# Fitting a helical minibinder to aldose 1-epimerase

The chosen site on aldose 1-epimerase from Bacillota posed a problem of mixed chemistry. Its strands and loops placed leucines among polar and charged groups, so a binder had to cover nonpolar surface while compensating any polar atoms it cut off from water.

Target sequence: MHDRQGALRDIVLGCDDAPAYERQTACLGGVPGRHANRIARGRFVLNGKTYQLAINNGENHLHGGPTGFHRRLWRAAVGENSLTFTRLSCDGEEGYPGNLLVSVRYTFDDECRLGIHYQALCDQDTVINLTNHSYFNLDGEDSESVEGQHLQIFADSFAENDAGCLPTGRIVSLDSEEGAPFDFREPTEIGKRLHEENIHLKNGSGYDHNYLLKKQPDGLCARAYSRSSGILLECRTSEPGMQLYTGNFLSTSNIVGKGGKSYADRAGFCLETQHYPNAMEHPEFPSVVLPAGELYDTTTEYHISLL

Starting minibinder, 65 residues: MREKFERLYDQLKNSNKYLKAGARFLKDLIERGVDEEIIKILLKMIMRFAKKHGGFFEEFEEEFF

Predicted structure:
């Protein structure tokens, strides 16, 4: 992306080669699956049957298990301005039911719109929740911190997490005292309230929370920008939720970044559009059940421009 | 293989909603240049649903499987 001065900036954190990506534990640029984020105790009931998944994060199941979609090999089809990744996730893979055929299509147009189209079909009822786990730094991937960058999120509330970062089912209003540090309804520096004494910030070691989106008519759910670079990022999605994650553990995630550089904590942020985490435990949340024969079909767009 | 897919798509797009969903996915993957191995996997899934919901595509099943 060219900044306000016409200089090129790489705004996405990453690695230089496949071995480096395999060693890191931050899910850099990945699509976790079948279920992004957590399932309580790795367990859910579907059609009267209990499924026990791997426990790979504290007491819970995270990002599809030890070998989730972001650690699997996918088939690639290369187009002029697109990449389509496809994969069969066989019945029983990481404990999930059904043979699931998944497609993730990336498109990049001349207006710097990165589109992501998720599609899937399964031969049995199953659970699915896909997202994009890219880390952005609008001052460049070699910048030390995103805390000075501005963020706007179109939401009035977020899902409460417990100390294990698991949604409890309680929804916290941004108008409440406990929710006020999470209020990005107006453009606000990411770091402005990040270090305050607050139970929700303590439980996440920063921001790591699902917002209940109140999207604009065109699907706009978030904006972020840097006054220094003049780069603006707009996120549009069909999804009901978005995880804001501020890279709270990047320095300890075994990352060898581009050019061999390491990343500090909060050197990037994620806008992970999704269904709400732990939704199988909370029937009031949008359902993550994909009925057999139905098409999973979600879209997210990151539009990059200048202020 | 594309010609065989187009004939199957024409049959599926006018069927019940479950087969229509599979046909839409099939059409998208073909248009996006997804390789034949993946397309055959999707076809097997669609044909299984066709049999389950009263559809019958025996001539295409023999042609592809």
């Amino acid at each position: 992306m060219h900044d306000r001065q016409g200089a090129l900036r790489d705004i996405v954190l990453g690695c230089d080669d496949a071995p480096a990506y395999e060693r890191q534990t931050a899910c850099l640029g990945g699509v976790p699956g079948r279920h992004a984020n957590r399932i309580a105790r790795g367990r859910f009931v579907l059609n009267g049957k209990t499924y026990q998944l791997a426990i790979n994060n504290g007491e819970n199941h995270l990002h599809g298990g030890p070998t989730g979609f972001h650690r699997r090999l996918w088939r690639a089809a290369v187009g002029e301005n697109s990449l389509t990744f496809t994969r069969l996730s066989c019945d029983g893979e990481e404990g999930y039911p059904g043979n699931l055929l998944v497609s993730v299509r990336y498109t990049f147009d001349d207006e710097c719109r990165l589109g992501i189209h998720y599609q899937a079909l399964c031969d049995q009822d199953t659970v699915i929740n896909l997202t994009n786990h890219s880390y952005f730094n609008l001052d460049g991937e070699d910048s030390e911190s995103v805390e000075g960058q501005h963020l706007q999120i179109f939401a009035d509330s977020f899902a409460e997490n417990d100390a294990g970062c698991l949604p409890t089912g309680r929804i916290v209003s941004l108008d409440s005292e406990e929710g006020a540090p999470f209020d990005f309804r107006e453009p606000t520096e990411i770091g402005k309230r990040l270090h305050e004494e607050n139970i929700h910030l303590k439980n996440g070691s920063g921001y790591d929370h699902n917002y209940l989106l109140k999207k604009q008519p065109d699907g706009l759910c978030a904006r972020a920008y840097s006054r220094s670079s003049g780069i603006l990022l707009e996120c549009r999605t069909s999804e009901p939720g978005m995880q804001l994650y501020t890279g709270n553990f990047l320095s300890t995630s075994n990352i060898v970044g581009k050019g061999g550089k390491s990343y500090a904590d909060r050197a990037g942020f994620c806008l992970e559009t999704q269904h709400y985490p732990n939704a199988m435990e909370h029937p009031e949340f949008p359902s993550v059940v994909l009925p057999a024969g139905e098409l999973y079909d979600t879209t997210t767009e990151y539009h990059i421009s200048l202020l | 293989m594309r010609e065989k897919f187009e004939r199957l798509y024409d049959q599926l797009k006018n069927s019940n909603k479950y087969l229509k969903a599979g046909a839409r996915f099939l059409k998208d993957l073909i248009e996006r240049g997804v390789d034949e191995e993946i397309i055959k996997i999707l076809l097997k899934m669609i044909m299984r649903f066709a049999k389950k919901h009263g559809g019958f595509f025996e001539e295409f099943e023999e042609e592809f499987f």

All structures and binding outcomes described here were computational predictions, not measurements. Each candidate was made from the best design so far, the incumbent, and compared with it. Residues belong to the binder unless identified as the target's.

## Candidate 1

Phe25Ser + Arg32Pro + Ile38Val brought a large loss in predicted affinity. Phe25, on helix 2, had covered target Leu101, Ser103, Gln119, Ala120, Leu121 and Leu295. Arg32 had hydrogen-bonded to target His117 and Gln119, and Ile38 had met target Arg75, Thr86 and Leu101. The variant could not be placed reliably. Removing the ring and putting proline in a helix were both plausible causes.

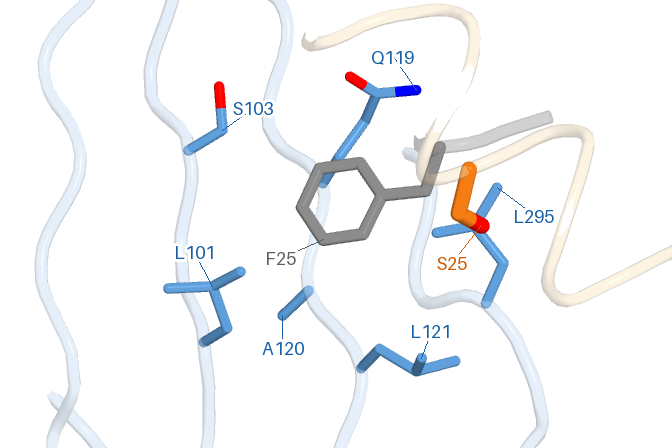
Phe25Ser overlaid on the incumbent's pose, with the old side chain gray, the new one orange, and target residues including Leu101, Gln119 and Leu121 blue. These views use one predicted model apiece and draw its polar contacts as dashes; the text follows the consensus of the predictions, so the two can differ.

## Candidate 2

Phe25Tyr + Ile38Met had essentially no effect on modelled binding. Tyr25 kept the ring contacts and added hydrogen bonds to the target backbone at Leu101, Ser103 and Gln119, while Met38, on helix 3, extended to target Arg87 and Leu88. The contacts did not explain why these additions brought no benefit, and neither mutation was kept.

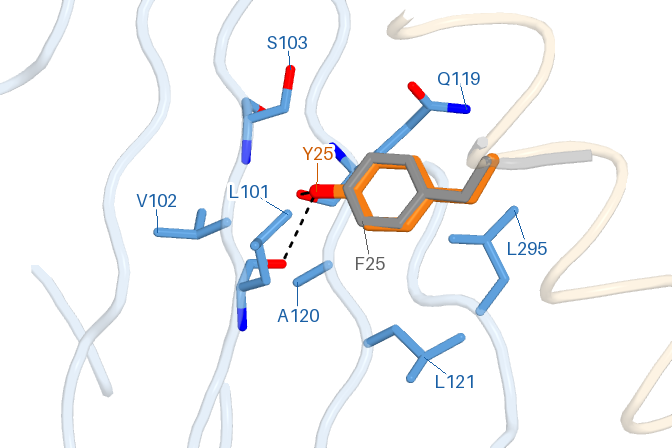
Phe25Tyr beside target Leu101, Ser103, Gln119 and Leu121.

## Candidate 3

The affinity of Phe25His + Glu37Lys + Ile41Phe was estimated to be far below the incumbent's. No dependable binding geometry emerged. Glu37 had formed a salt bridge with target Arg75, which lysine would be expected to repel. A more polar ring at 25, or extra bulk where Ile41 had touched target Leu88, may also have contributed.

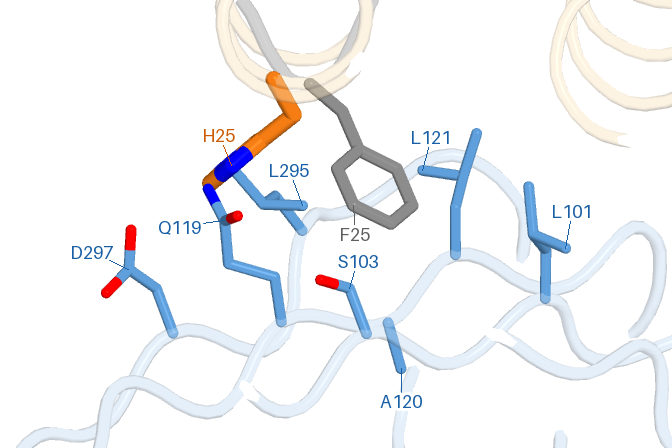
Phe25His overlaid on the incumbent's pose, near target Leu101, Gln119 and Leu295.

## Candidate 4

Under Leu29Gln, predicted affinity hardly moved. Leu29, on helix 2, had only grazed target Thr86, Leu101 and Ser103, whereas glutamine hydrogen-bonded to target Ser103 and Gln119. Those bonds may merely have repaid the cost of removing water from the amide. Leucine was retained.

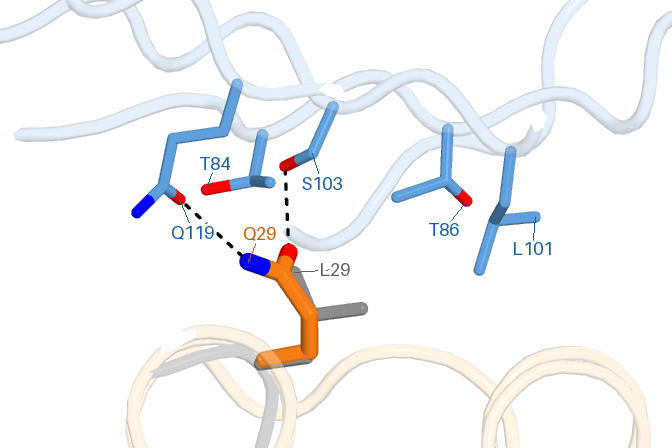
Leu29Gln with target Thr86, Ser103 and Gln119.

## Candidate 5

For Val34Lys + Asp35Gly, the computed verdict was a heavy loss. In the loop between helices 2 and 3, Val34 had rested on target Thr86 and Asp35 had paired with target Arg75. The variant had no credible pose. Removing an acid and adding a base near that arginine was probably unfavorable, and glycine may have loosened the loop.

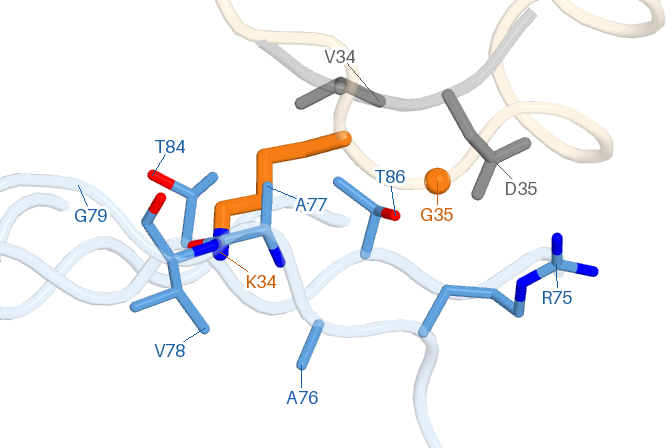
Val34Lys + Asp35Gly overlaid on the incumbent's pose, near target Arg75, Thr84 and Thr86.

## Candidate 6

Asp28Glu + Val34Ile + Arg48Gln was predicted to be unfavorable for binding. Glu28 preserved the hydrogen bond to target Gln119, and Ile34 reached target Thr84 as well as Thr86. Gln48, on helix 3, gave up a salt bridge to target Asp123. That loss was the likeliest explanation, although it was not isolated.

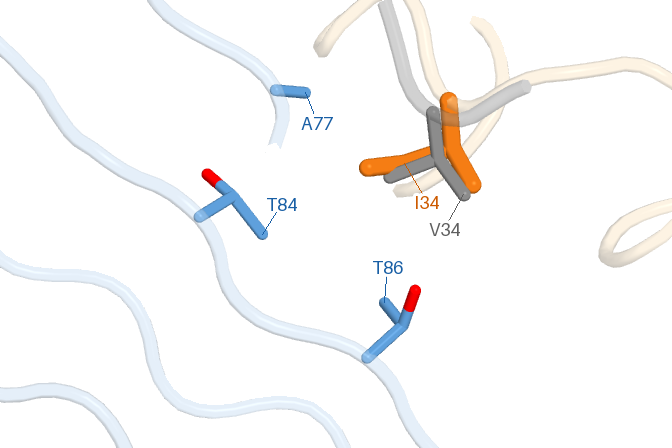
Val34Ile beside target Ala77, Thr84 and Thr86.

## Candidate 7

The estimated affinity of Met45Val + Phe49Ile was higher than the incumbent's. On helix 3, Val45 kept target Leu121 and Cys122 but released Asp123. Ile49 exchanged target Ala292 for Leu121 while retaining Asp123 and Gly293, and Arg48 now also lay against its salt-bridge partner. The smaller, branched side chains perhaps fitted better around the target leucine. The pair was carried forward.

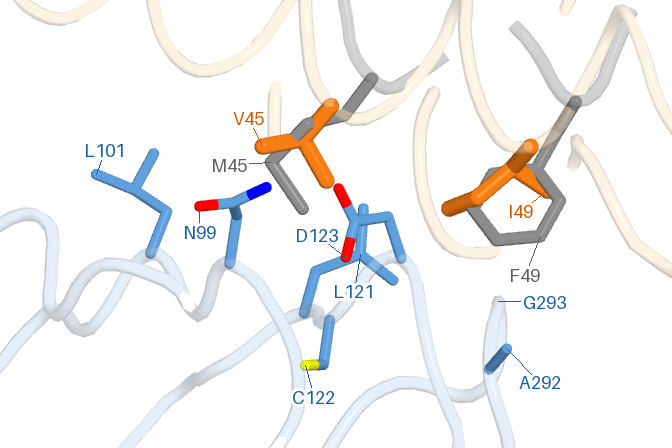
Met45Val + Phe49Ile with target Leu121, Cys122, Asp123 and Gly293.

## Candidate 8

Under Phe25Glu, modelled affinity fell steeply, and the binder could no longer be positioned with confidence. This single mutation exposed the importance of position 25. A carboxylate presumably could neither replace the ring's packing nor tolerate burial among target Leu101, Leu121 and Leu295.

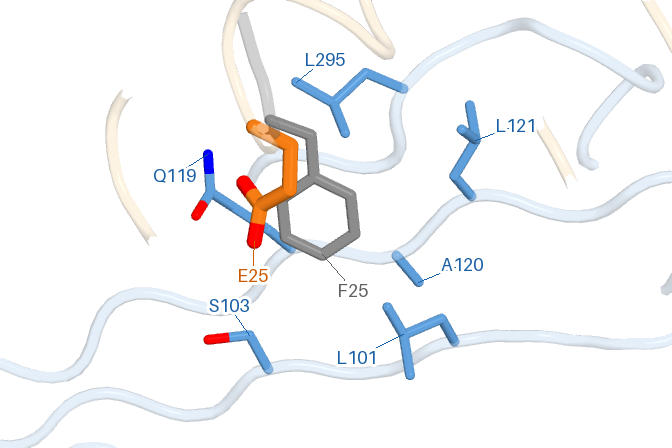
Phe25Glu overlaid on the incumbent's pose, among target Leu101, Leu121 and Leu295.

## Candidate 9

Phe25His + Arg32Tyr + Ile49Val registered a predicted loss. His25 no longer reached target Leu101, Ser103 or Leu121. Tyr32 touched target Thr84 and Arg105 but lacked arginine's hydrogen bonds, and Val49 retained only target Gly293. Each mutation had surrendered contacts, so none could be blamed alone.

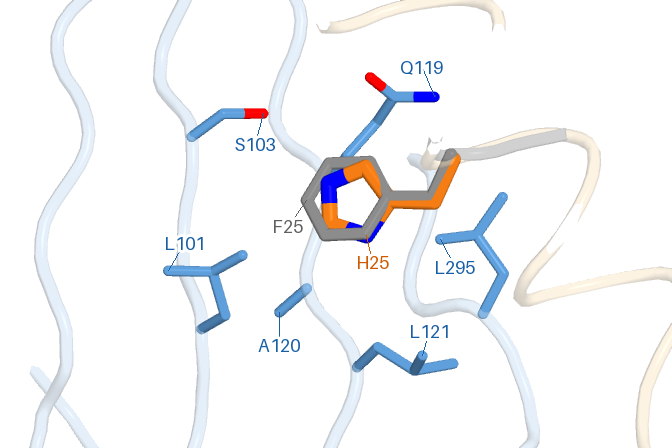
Phe25His with target Gln119, Ala120, Leu121 and Leu295.

## Candidate 10

Arg24Trp + Asp28Thr + Arg32Ala was unfavorable for computed binding. Trp24 lost a salt bridge to target Asp297 and only brushed Leu295. Thr28 still bonded to target Gln119, but Ala32 touched only target Thr84. Removing Arg32 from beside the like-charged target Arg105 apparently did not make up for the polar bonds lost along helix 2.

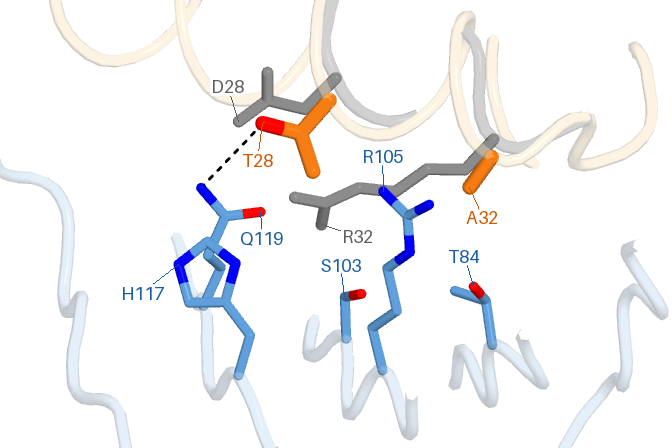
Asp28Thr + Arg32Ala near target Thr84, Arg105, His117 and Gln119.

## Candidate 11

The Leu42Ser variant was estimated to bind more weakly than the incumbent. Leu42, on helix 3, had lain against target Leu101, which serine scarcely reached. Contacts elsewhere also shifted, but the simplest inference was that a small polar residue could not replace leucine-to-leucine packing.

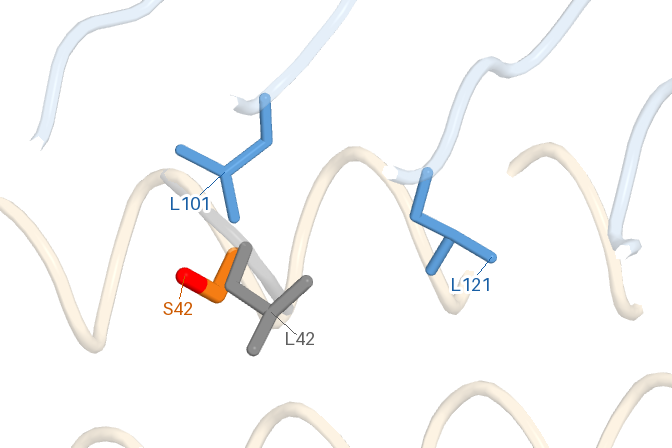
Leu42Ser beside target Leu101 and Leu121.

## Candidate 12

Under Phe25Tyr, predicted affinity rose. The ring retained its packing and gained hydrogen bonds to the target backbone at Leu101, Ser103 and Gln119, and to the side chain of target Ser103. Tyrosine apparently suited both kinds of chemistry here, covering leucines while satisfying polar strand atoms. Unlike candidate 2, this variant carried Ile38, Val45 and Ile49, suggesting that the benefit depended on context. It became the incumbent.

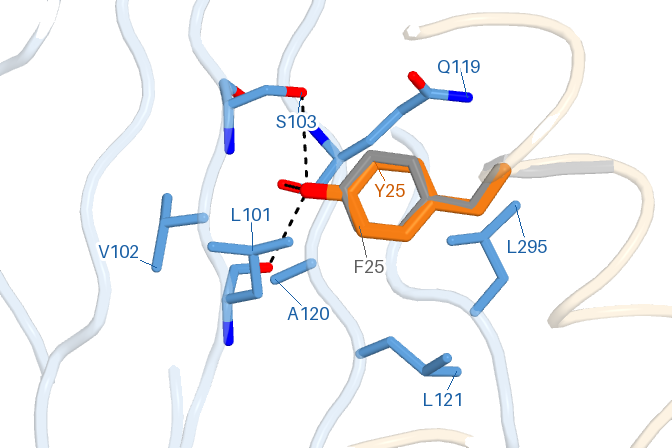
Phe25Tyr among target Leu101, Ser103, Gln119 and Leu295.

## Candidate 13

The predicted verdict on Arg32His + Leu42Val was a large loss. His32 still touched target Arg105 but forfeited the bonds to His117 and Gln119. Val42 kept contact with target Leu101. The unchanged Tyr25 lost its bonds to the target backbone at Leu101 and Gln119, suggesting that the pair had disturbed the seating of the ring.

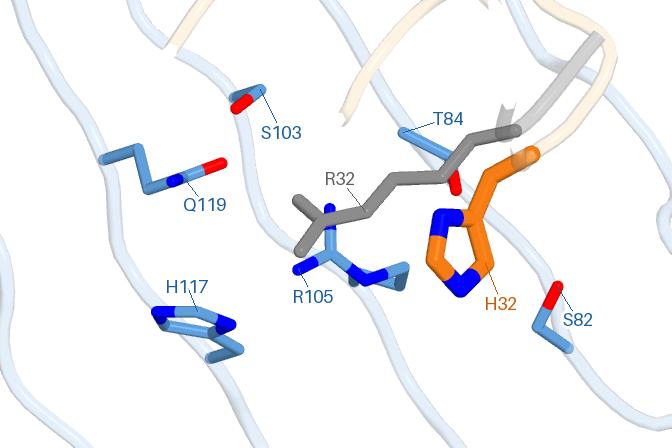
Arg32His near target Arg105, His117 and Gln119.

## Candidate 14

Glu37Ile + Leu42Lys was modelled as strongly unfavorable, and no trustworthy complex resulted. The mutations removed an acidic partner of target Arg75 and introduced a charge where leucine had covered target Leu101. Either could have been damaging.

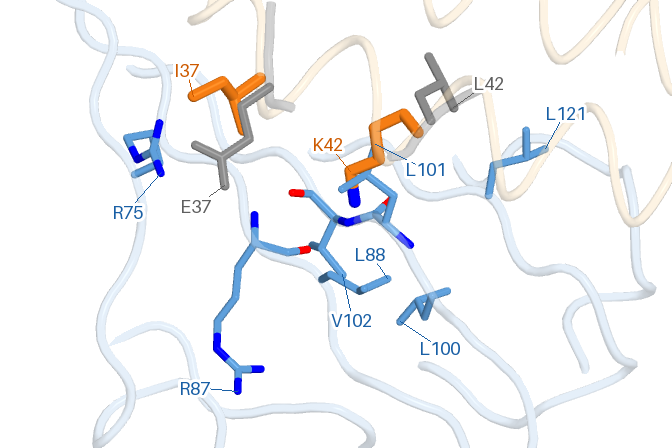
Glu37Ile + Leu42Lys overlaid on the incumbent's pose, near target Arg75, Leu88 and Leu101.

## Candidate 15

The affinity of Phe5Tyr + Ile38Met + Phe56Asn was estimated to exceed the incumbent's. Met38 kept target Arg75 and Thr86 and exchanged Leu101 for Arg87, while Leu29 settled against target Thr86. Position 5, on helix 1, and position 56, in a loop, made no persistent target contact before or after. Methionine's flexible reach offered one explanation, but indirect effects of the other two mutations could not be excluded. All three were kept.

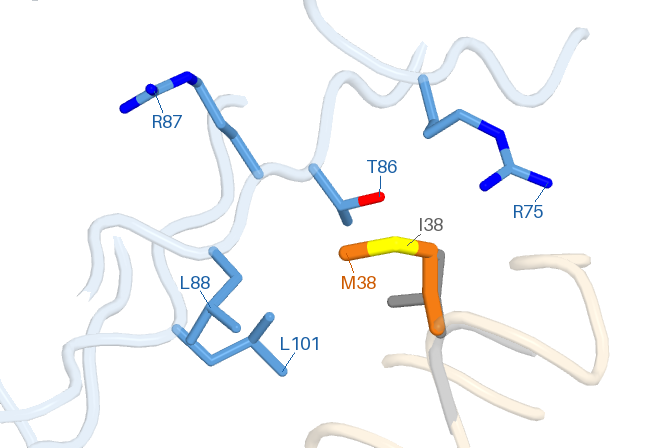
Ile38Met with target Arg75, Thr86, Arg87 and Leu101.

## The final design and the target's preferences

Candidate 15 was the best design overall, with predicted binding far better than at the start. It carried Phe5Tyr + Phe25Tyr + Ile38Met + Met45Val + Phe49Ile + Phe56Asn.

Final sequence: MREKYERLYDQLKNSNKYLKAGARYLKDLIERGVDEEMIKILLKVIMRIAKKHGGNFEEFEEEFF

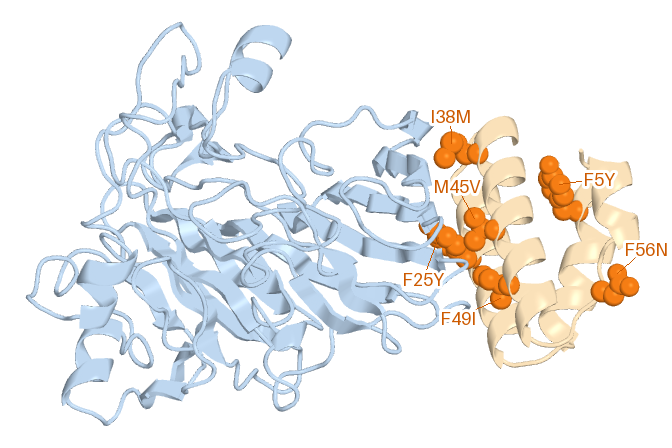
The final complex, with the target pale blue, the binder pale orange, and side chains that differ from the start as orange spheres.

The predictions favored a large aromatic ring at position 25, with tyrosine preferred once Val45 and Ile49 were present. Around it they favored nonpolar packing: leucine at 42 against target Leu101, and compact branched residues at 45 and 49 against target Leu121. Position 38 accommodated isoleucine or methionine, and position 29 leucine or glutamine.

The favored designs also kept a polar border, although the evidence for it came from combined mutations. Asp35 and Glu37 paired with target Arg75, Arg24 with target Asp297, and Arg48 with target Asp123. Asp28 bonded to target Gln119, and Arg32 to target His117 and Gln119. The predictions argued against giving up these partnerships, and against small polar or charged side chains at positions 25 and 42.